# Design review: an antibody Fv against an FeS cluster biogenesis domain-containing protein

The starting design is an antibody Fv that has no reliably predicted position on its target, an FeS cluster biogenesis domain-containing protein. Every structure and binding effect described here is a computational prediction, not a measurement.

Target sequence: MDTSVVEKNSTTTTVILTELAAHQVKEAMVLEGAQGQALRVGVKGGGCSGLQYLLDFAETPLEDDLVDEQHGVKLFIDPFSAEQLSGTVIDFVDDLNGTGFKFENPNVSNSCGCGNSCNCG

Starting design: VH: QITLKESGPTLVKPTQTLTLTCTFSGFSLDSPLVEVSWIRQPPGKALEWLASIVHNDRKFNNPSLKSRLTVTKDTSKNQVVLTMTNMDPVDTATYYCARILFFLVPDGEFDVWGQGTLVTVSS VL: DIQMTQSPSSLSTSVGDRVTITCRASQGIDYELAWYQQKPGKAPKLLIYAASSLKSGVASRFSGSGSGTDFTFTISSLQPEDVATYFCQQALSYPFTFGQGTKLEIK

In silico complex, binder last:
Amino acid sequence: MDTSVVEKNSTTTTVILTELAAHQVKEAMVLEGAQGQALRVGVKGGGCSGLQYLLDFAETPLEDDLVDEQHGVKLFIDPFSAEQLSGTVIDFVDDLNGTGFKFENPNVSNSCGCGNSCNCG
Amino acid sequence: QITLKESGPTLVKPTQTLTLTCTFSGFSLDSPLVEVSWIRQPPGKALEWLASIVHNDRKFNNPSLKSRLTVTKDTSKNQVVLTMTNMDPVDTATYYCARILFFLVPDGEFDVWGQGTLVTVSS
Amino acid sequence: DIQMTQSPSSLSTSVGDRVTITCRASQGIDYELAWYQQKPGKAPKLLIYAASSLKSGVASRFSGSGSGTDFTFTISSLQPEDVATYFCQQALSYPFTFGQGTKLEIK
């Protein structure tokens, strides 16, 4: 297996995990018993309702994964998802309107999804 | 080790009020990622979600039972309390408390359950 | 409320067989579906969340698929310890609702 150079400090070609989001990922790892694992970031779907973002825990990268680390959280991203998610910011919000991870994806600026017009057709 | 345990009476008379306590360990309801819920299962029947409470005291009740249910928490004791008024024999069920962990999606999956407590409602 | 309908209600099969259980939602729930295993006298155990994601520590013979309204749960090779009742649950919105269950037995 080829050992790829992990890009550090580069946020223009991969997802960006904010410090607050990384903190909440680490809390989730403790709650799930997944300490020491990585966060797998991916997408599925992509129809009129927009992309479905996936976060999961994984112990080892798949063969062609992009591997990164931000704020002490290791990230695995498959090549297809990496293209769809380039420049995406993963943040965490906890306010009166809701609580959860927030994806700000510049690649889907008129995407189908919460609060946006659907323009699939 | 994450655990939840239900405690309270196992026999209740019709019209009485049921009070159940869920005591949990290995996590805190201070986390914005955590919701604690009450779910019941009548013998041989499907599970029915009753109520939930989250870190900032927001509460959610099953609309079919909303006037009968009160859920409260004591975060310092790691406890959530269900109060259900006007019990009837049809409310005989095993009552569970369970945890939702919000990992990304606003998914309401219950990842850890208590063992449950059977509550029988009869004269 | 979103109604969840499972099929079949019971199933009897042999060790090593492939088991398939289906679940249908009365309206679209995207991928917000969970599968649970419940053994007699025990609390439910989460196996699969987000329709297809396997919970940590769950055997790889369990899998799920589907989106929208139609979902499938599969045991690739039934083991003796898999005798249980299996439930689907929609996780999209309150009130969270469950399928009526599928009782799985070994012949």
């Amino acid at each position: 297996m080829d050992t790829s150079v992990v890009e550090k400090n580069s946020t223009t070609t991969t997802v960006i995990l904010t410090e607050l989001a990384a903190h909440q990922v680490k809390e989730a790892m403790v709650l799930e018993g997944a300490q020491g694992q990585a966060l797998r970031v991916g997408v599925k779907g992509g129809g009129c309702s927009g992309l479905q973002y996936l976060l999961d825990f994984a112990e080892t990268p798949l063969e062609d994964d992009l591997v990164d680390e931000q704020h002490g959280v290791k990230l695995f991203i498959d090549p297809f998802s990496a293209e769809q998610l380039s420049g995406t910011v993963i943040d965490f919000v906890d306010d009166l309107n809701g609580t959860g991870f927030k994806f700000e994806n510049p690649n889907v600026s008129n995407s189908c999804g919460c609060g946006n017009s659907c323009n699939c057709g | 080790q994450i655990t939840l345990k239900e405690s309270g009476p196992t026999l209740v008379k019709p019209t009485q009020t049921l009070t159940l306590t869920c005591t949990f360990s290995g996590f805190s309801l201070d986390s914005p990622l955590v919701e604690v819920s009450w779910i019941r299962q009548p013998p041989g029947k499907a599970l029915e979600w009753l109520a939930s409470i989250v870190h900032n005291d927001r509460k959610f009740n099953n609309p079919s039972l909303k006037s009968r249910l009160t859920v409260t928490k004591d975060t310092s004791k790691n406890q959530v309390v269900l109060t259900m008024t006007n019990m009837d024999p049809v409310d005989t069920a095993t009552y569970y408390c369970a945890r939702i962990l919000f990992f990304l999606v606003p998914d309401g999956e219950f990842d850890v359950w208590g063992q449950g407590t059977l509550v029988t409602v009869s004269s | 409320d979103i109604q969840m309908t499972q099929s079949p209600s019971s199933l009897s099969t042999s060790v090593g067989d492939r088991v398939t259980i289906t679940c249908r939602a009365s309206q679209g729930i995207d991928y917000e579906l969970a599968w649970y295993q419940q053994k007699p006298g025990k609390a439910p155990k989460l196996l699969i969340y987000a329709a297809s994601s396997l919970k940590s520590g769950v055997a790889s013979r369990f899998s799920g698929s589907g989106s929208g309204t139609d979902f499938t749960f599969t045991i690739s090779s039934l083991q003796p310890e898999d005798v249980a009742t299996y439930f689907c649950q929609q996780a999209l919105s309150y009130p969270f609702t469950f399928g009526q269950g599928t009782k799985l037995e070994i012949k």

Binder residues are marked VH or VL, and numbering runs sequentially along each chain. Each mutant is made from, and compared with, the best design so far, called the reference.

## VH S31→L and VH R99→L

Placing leucines at VH 31 in CDR-H1 and VH 99 in CDR-H3 is predicted to be harmful. The pair trades a small polar side chain and a positive charge for hydrophobic ones. Neither design can be placed reliably on the target, so contacts cannot explain the result or divide it between the mutations. The starting design remains the reference.

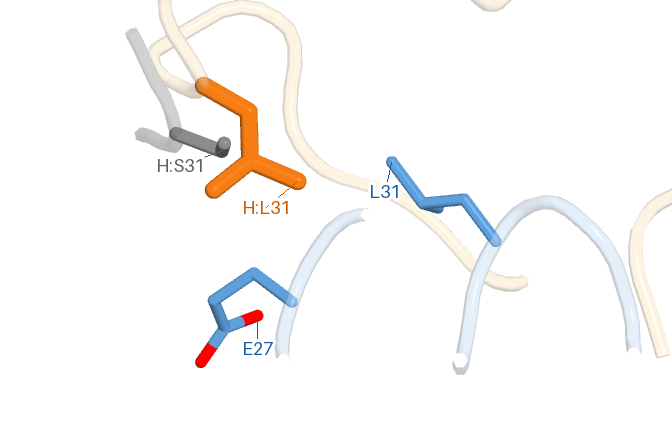
VH S31→L is shown with target E27 and L31, with the old side chain gray, the new one orange and the target's residues blue. Dashes in these pictures mark polar contacts in a single prediction; only those that persist from model to model count as bonds in the text.

## VL Y49→R

With the framework mutation VL Y49→R, the design is expected to be a stronger binder. The Fv now has a definable position, yet VL R49 makes no consistent contact with the target. An added positive charge may suit this acidic protein, or the effect may pass through neighbouring loops, but the contacts establish neither. This mutant becomes the reference.

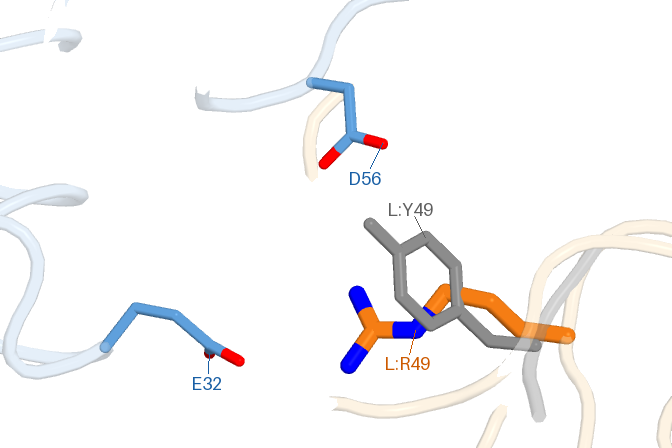
VL Y49→R is shown with target E32 and D56.

## VH F102→L and VL D30→T

Combining VH F102→L in CDR-H3 with VL D30→T in CDR-L1 is predicted to be harmless, though no help. VH F102 grazes target F101, whereas the leucine finds no lasting partner. VL D30 only brushes target S49 and Q52, and the threonine settles more fully against Q52. Elsewhere, VH L101 loses contact with target L31. These small changes may cancel or may each matter little. Neither mutation is kept.

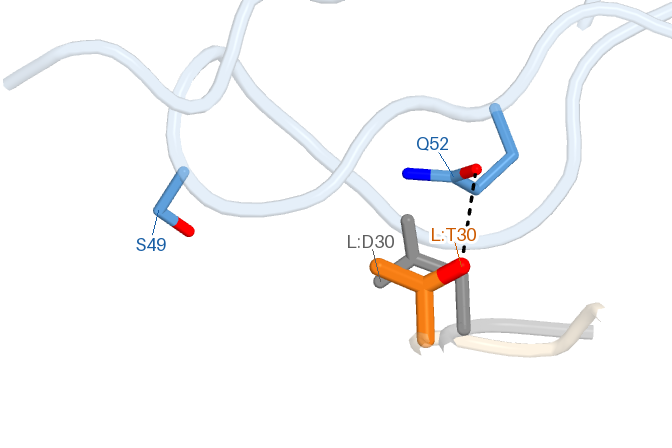
VL D30→T is shown with target S49 and Q52.

## VH F102→L

On its own, VH F102→L leaves the modelled interface about as good as before. The faint contact with target F101 again disappears, so the aromatic ring seems to add little in this reference. The result also suggests that VL D30→T was close to neutral in the preceding pair. The reference keeps VH F102.

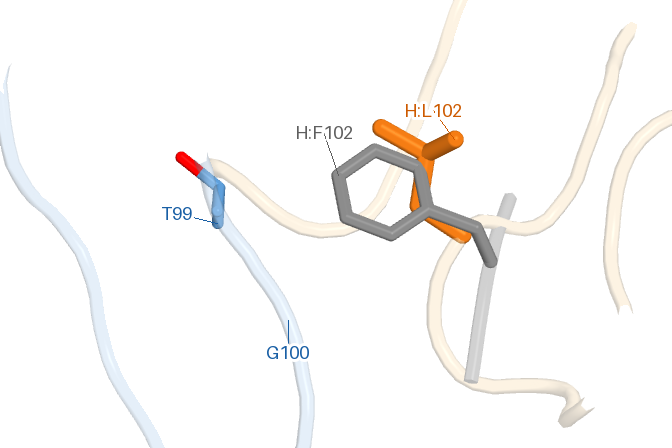
VH F102→L is shown with target T99 and G100.

## VH L33→D and VL D30→E

The modelled interface deteriorates sharply when VH L33→D in CDR-H1 is paired with VL D30→E. In the reference, VH L33 lies against the target helix at Q24, E27, A28 and L31 and reaches target F92, while VL D30 skims target S49 and Q52. The mutant can no longer be placed reliably.

VH D33 is the likelier cause, since it would put a carboxylate on a partly hydrophobic patch beside acidic target E27. The milder VL mutation is not separated from it, however. Both are dropped.

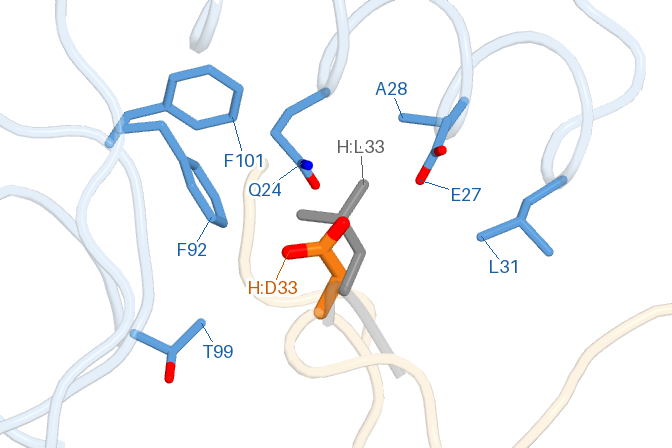
VH L33→D is shown with target Q24, E27, A28, L31, F92, T99 and F101.

## VH V54→R and VH L104→Y

The mutant carrying VH V54→R in CDR-H2 and VH L104→Y in CDR-H3 is expected to be a much stronger binder. Neither original side chain engages the target consistently. Now VH R54 forms a hydrogen bond with target T99, while VH Y104 forms one with target E32 and rests against target D56. VL Y31 also gains a hydrogen bond to the backbone of target G45, and VH L101 leaves target L31.

Longer side chains with polar tips appear to reach partners that valine and leucine cannot, although this comparison does not apportion the gain. Both mutations join VL R49 in the reference.

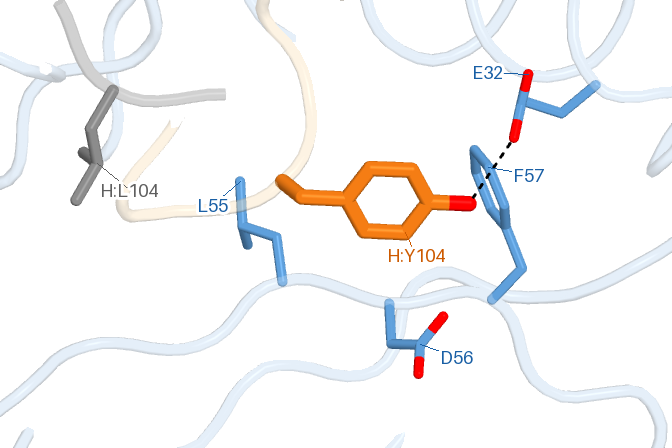
VH L104→Y is shown with target E32, L55, D56 and F57, with the old binder laid onto the new pose.

## VH F103→L

VH F103→L in CDR-H3 is predicted to be harmful. The phenylalanine sits in a largely hydrophobic site formed by target A28, L39, L55, D56, F57 and F101. Leucine retains target A28, F57 and F101 and adds V25, but loses L39, L55 and D56. VH L101 regains target L31.

Hydrophobicity alone seems insufficient here: the broad ring probably spans the site from helix to strands more completely than leucine can. VH F103 stays.

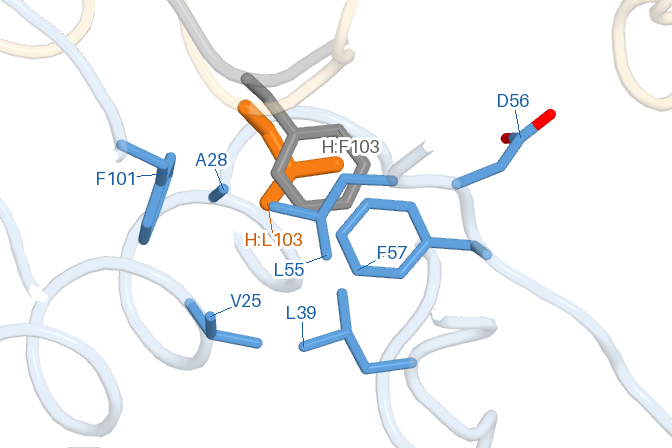
VH F103→L is shown with target V25, A28, L39, L55, D56, F57 and F101.

## VH Y104→L and VH V105→I

A much weaker binder is expected from VH Y104→L together with VH V105→I. VH L104 touches target D56 and F57 but cannot make the tyrosine's hydrogen bond to target E32. VH V105 lies against target Y53 and L55, whereas the larger isoleucine holds no regular contact.

The disturbance spreads: VH L33 loses target Q24, and VH F103 loses target D56. A new salt bridge from VL R49 to target E32 and renewed contact between VH L101 and target L31 do not compensate. The loop may seat less well through either mutation or both, and the reference is unchanged.

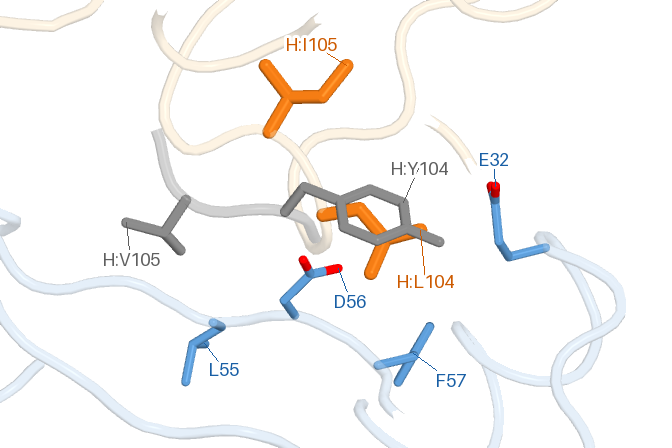
VH Y104→L and VH V105→I are shown with target E32, L55, D56 and F57, with the old binder laid onto the new pose.

## VL L92→R

In CDR-L3, VL L92→R makes no appreciable difference to predicted binding. Leucine and arginine both make only glancing contact with target C118 and N119. Tolerance of such different side chains suggests an exposed position at the rim of the interface. The mutation is not carried forward.

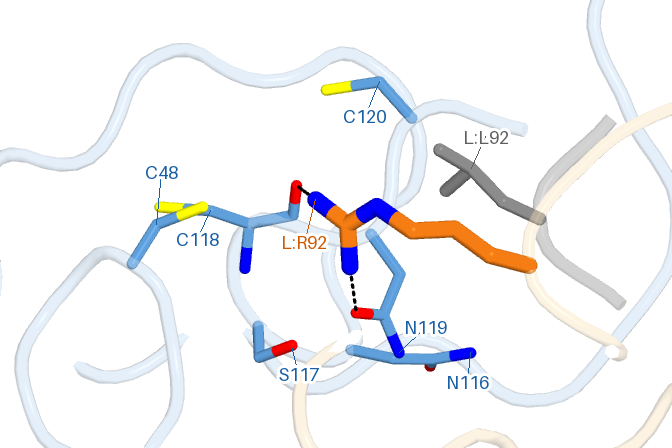
VL L92→R is shown with target C48 and the stretch from N116 to C120.

## VH Y104→F

With VH Y104→F, which removes only a hydroxyl group, the modelled interface deteriorates. The ring lies against target E32, D56 and F57, and VH L101 again reaches target L31, but the tyrosine's hydrogen bond to target E32 is gone. This single mutation supports a specific role for the hydroxyl, probably as a donor to that carboxylate. The reference retains VH Y104.

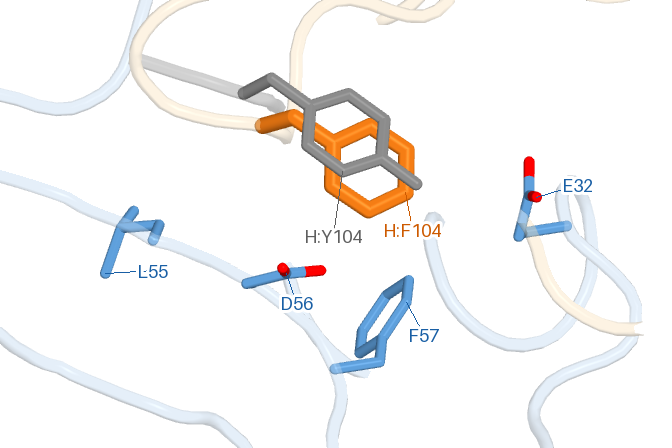
VH Y104→F is shown with target E32, L55, D56 and F57.

## VH L101→H

VH L101→H in CDR-H3 is predicted to be very harmful. Leucine simply rests against target E32. Histidine touches target A28, L31 and E32 and forms a hydrogen bond with E32, while VH Y104 loses contact with target D56.

The added contacts look favourable and do not explain so large a decline. Perhaps a polar ring is costly to bury here, or it upsets the arrangement around target E32. The mutant is set aside.

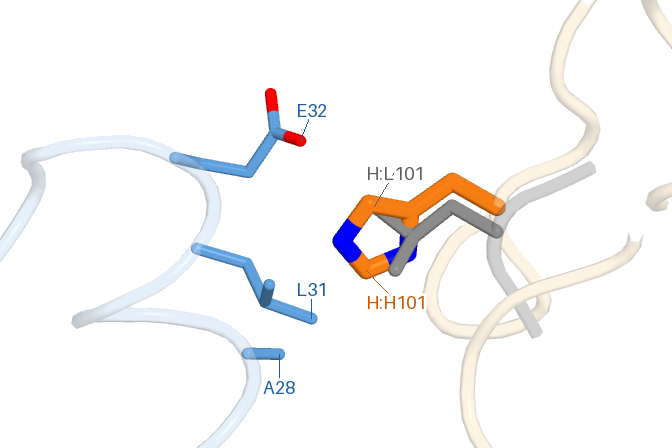
VH L101→H is shown with target A28, L31 and E32.

## VH L101→K

The VH L101→K mutant is expected to bind far more weakly than the reference. Lysine preserves the contact with target E32 and adds a salt bridge to it. However, VH R99 loses its own salt bridge to that glutamate, and VL Y31 loses its hydrogen bond to the backbone of target G45.

Both histidine and lysine thus gain a polar bond while existing contacts give way. Leucine may suit this position because it fills space without competing for an already partnered carboxylate. VH L101 is retained.

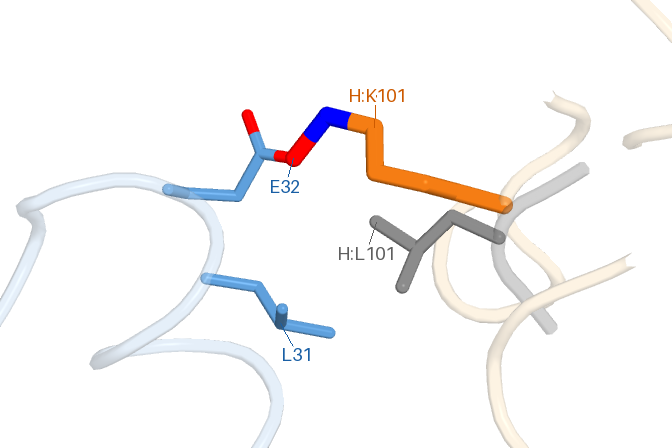
VH L101→K is shown with target L31 and E32.

## VL D30→L

A weaker binder is predicted for VL D30→L. In this reference the aspartate lightly touches target G47 and C48. Leucine leans on target Q52 instead, VL Y31 loses its bond to the backbone of target G45, and VH L101 picks up target L31.

Threonine also met target Q52, without apparent cost in an earlier reference, so that contact is unlikely to be the problem in itself. The bulkier, wholly nonpolar leucine may unsettle CDR-L1. VL D30 stays.

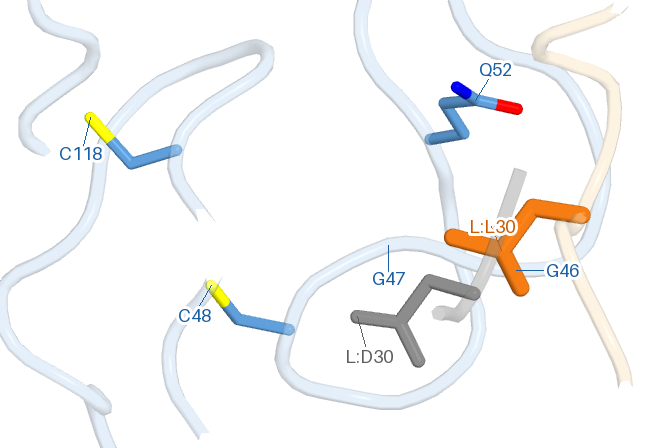
VL D30→L is shown with target G46, G47, C48, Q52 and C118.

## VH L33→K

After VH L33→K, the modelled interface deteriorates greatly. Lysine keeps leucine's contacts with target Q24, E27, A28 and F92, adding a hydrogen bond to Q24 and a salt bridge to E27. It loses target L31, and the bond from VL Y31 to the backbone of target G45 also disappears.

Even a complementary charge seems a poor exchange for leucine's nonpolar fit. Together with the earlier mutant containing VH D33, this suggests that the patch suits neither charge. The reference keeps VH L33.

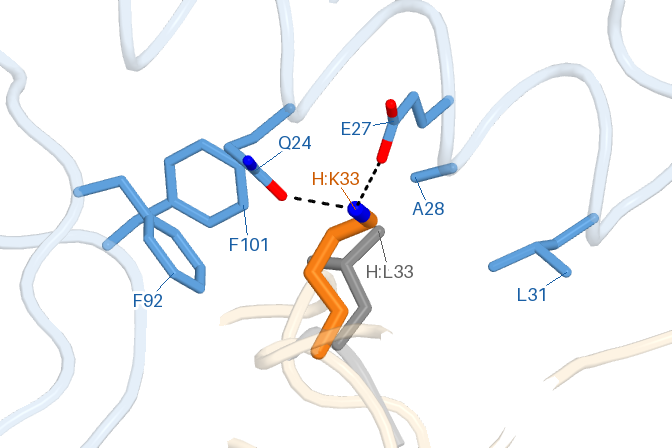
VH L33→K is shown with target Q24, E27, A28, L31, F92 and F101.

## VH P106→Y

VH P106→Y in CDR-H3 is predicted to be helpful. Proline contacts only target Q52. Tyrosine lies against target Q52, Y53 and N116 and forms hydrogen bonds with the backbones of Y53 and N116.

The Fv also shifts on the target. VL Y31 transfers its hydrogen bond from the backbone of target G45 to that of G50, and the backbone of VL A50 bonds to target Q52. The gain may reflect tyrosine's reach, release of proline's backbone constraint, or the new VL contacts. The mutation is kept.

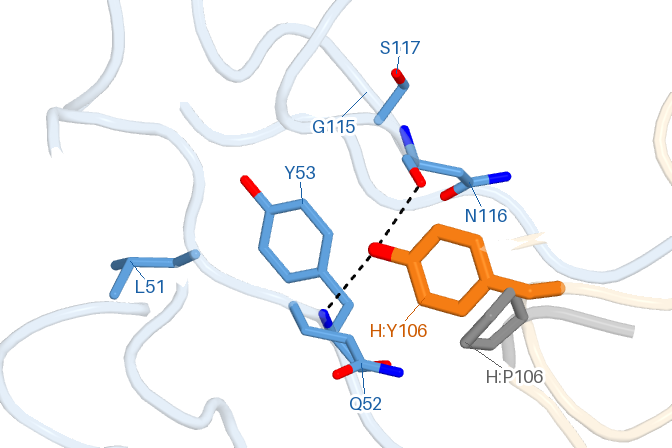
VH P106→Y is shown with target L51, Q52, Y53, G115, N116 and S117.

## The design with VH V54→R, VH L104→Y, VH P106→Y and VL Y49→R

This last reference is the best design overall. Its interface is modelled with confidence, and it is expected to be a much stronger binder than the starting Fv.

Final design: VH: QITLKESGPTLVKPTQTLTLTCTFSGFSLDSPLVEVSWIRQPPGKALEWLASIRHNDRKFNNPSLKSRLTVTKDTSKNQVVLTMTNMDPVDTATYYCARILFFYVYDGEFDVWGQGTLVTVSS VL: DIQMTQSPSSLSTSVGDRVTITCRASQGIDYELAWYQQKPGKAPKLLIRAASSLKSGVASRFSGSGSGTDFTFTISSLQPEDVATYFCQQALSYPFTFGQGTKLEIK

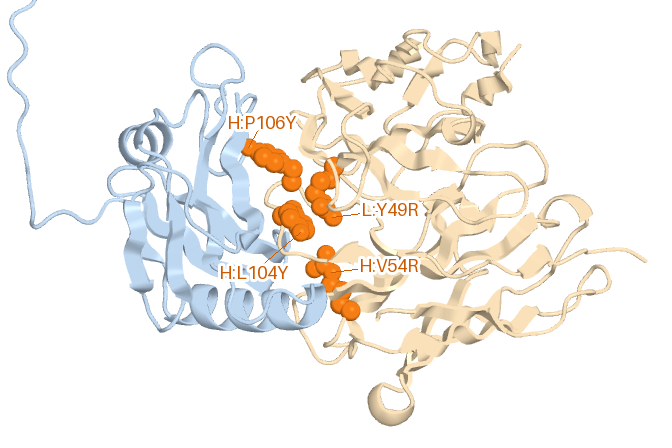
The whole final complex is shown with the target pale blue, the binder pale orange and the side chains that differ from the start as orange spheres.

## What this target wants from a binder

The predictions favour a hydrophobic core with polar bonds around it. VH F103 supplies a large aromatic ring for the site lined by target A28, L39, L55, F57 and F101. VH L33 provides a nonpolar side chain against the target helix and target F92. VH V105 meets target Y53, L55 and F103, and is prudent to retain, although it is never mutated alone.

Around target E32, the favoured arrangement combines a salt bridge from VH R99, a hydrogen bond from the VH Y104 hydroxyl and nonpolar contact from VH L101. VH D111 places a like charge nearby, with untested consequences. At VH 106, the predictions prefer tyrosine, which reaches the target backbone, to proline.

Further out, VH R54 bonds to target T99, VH H55 to target D94, VH R58 to the backbone of target D95, and VL S52 to target K44, but their individual contributions are unknown. VL R49 is favoured without a clear explanation from its contacts. VH 102 and VL 92 tolerate the substitutions tried, in the references tested.

The predictions argue against charge at VH 33, histidine or lysine at VH 101, shrinking VH F103 to leucine, removing the VH Y104 hydroxyl, and leucine at VL 30. They do not reward a new hydrogen bond or salt bridge that comes at the expense of a well-seated leucine.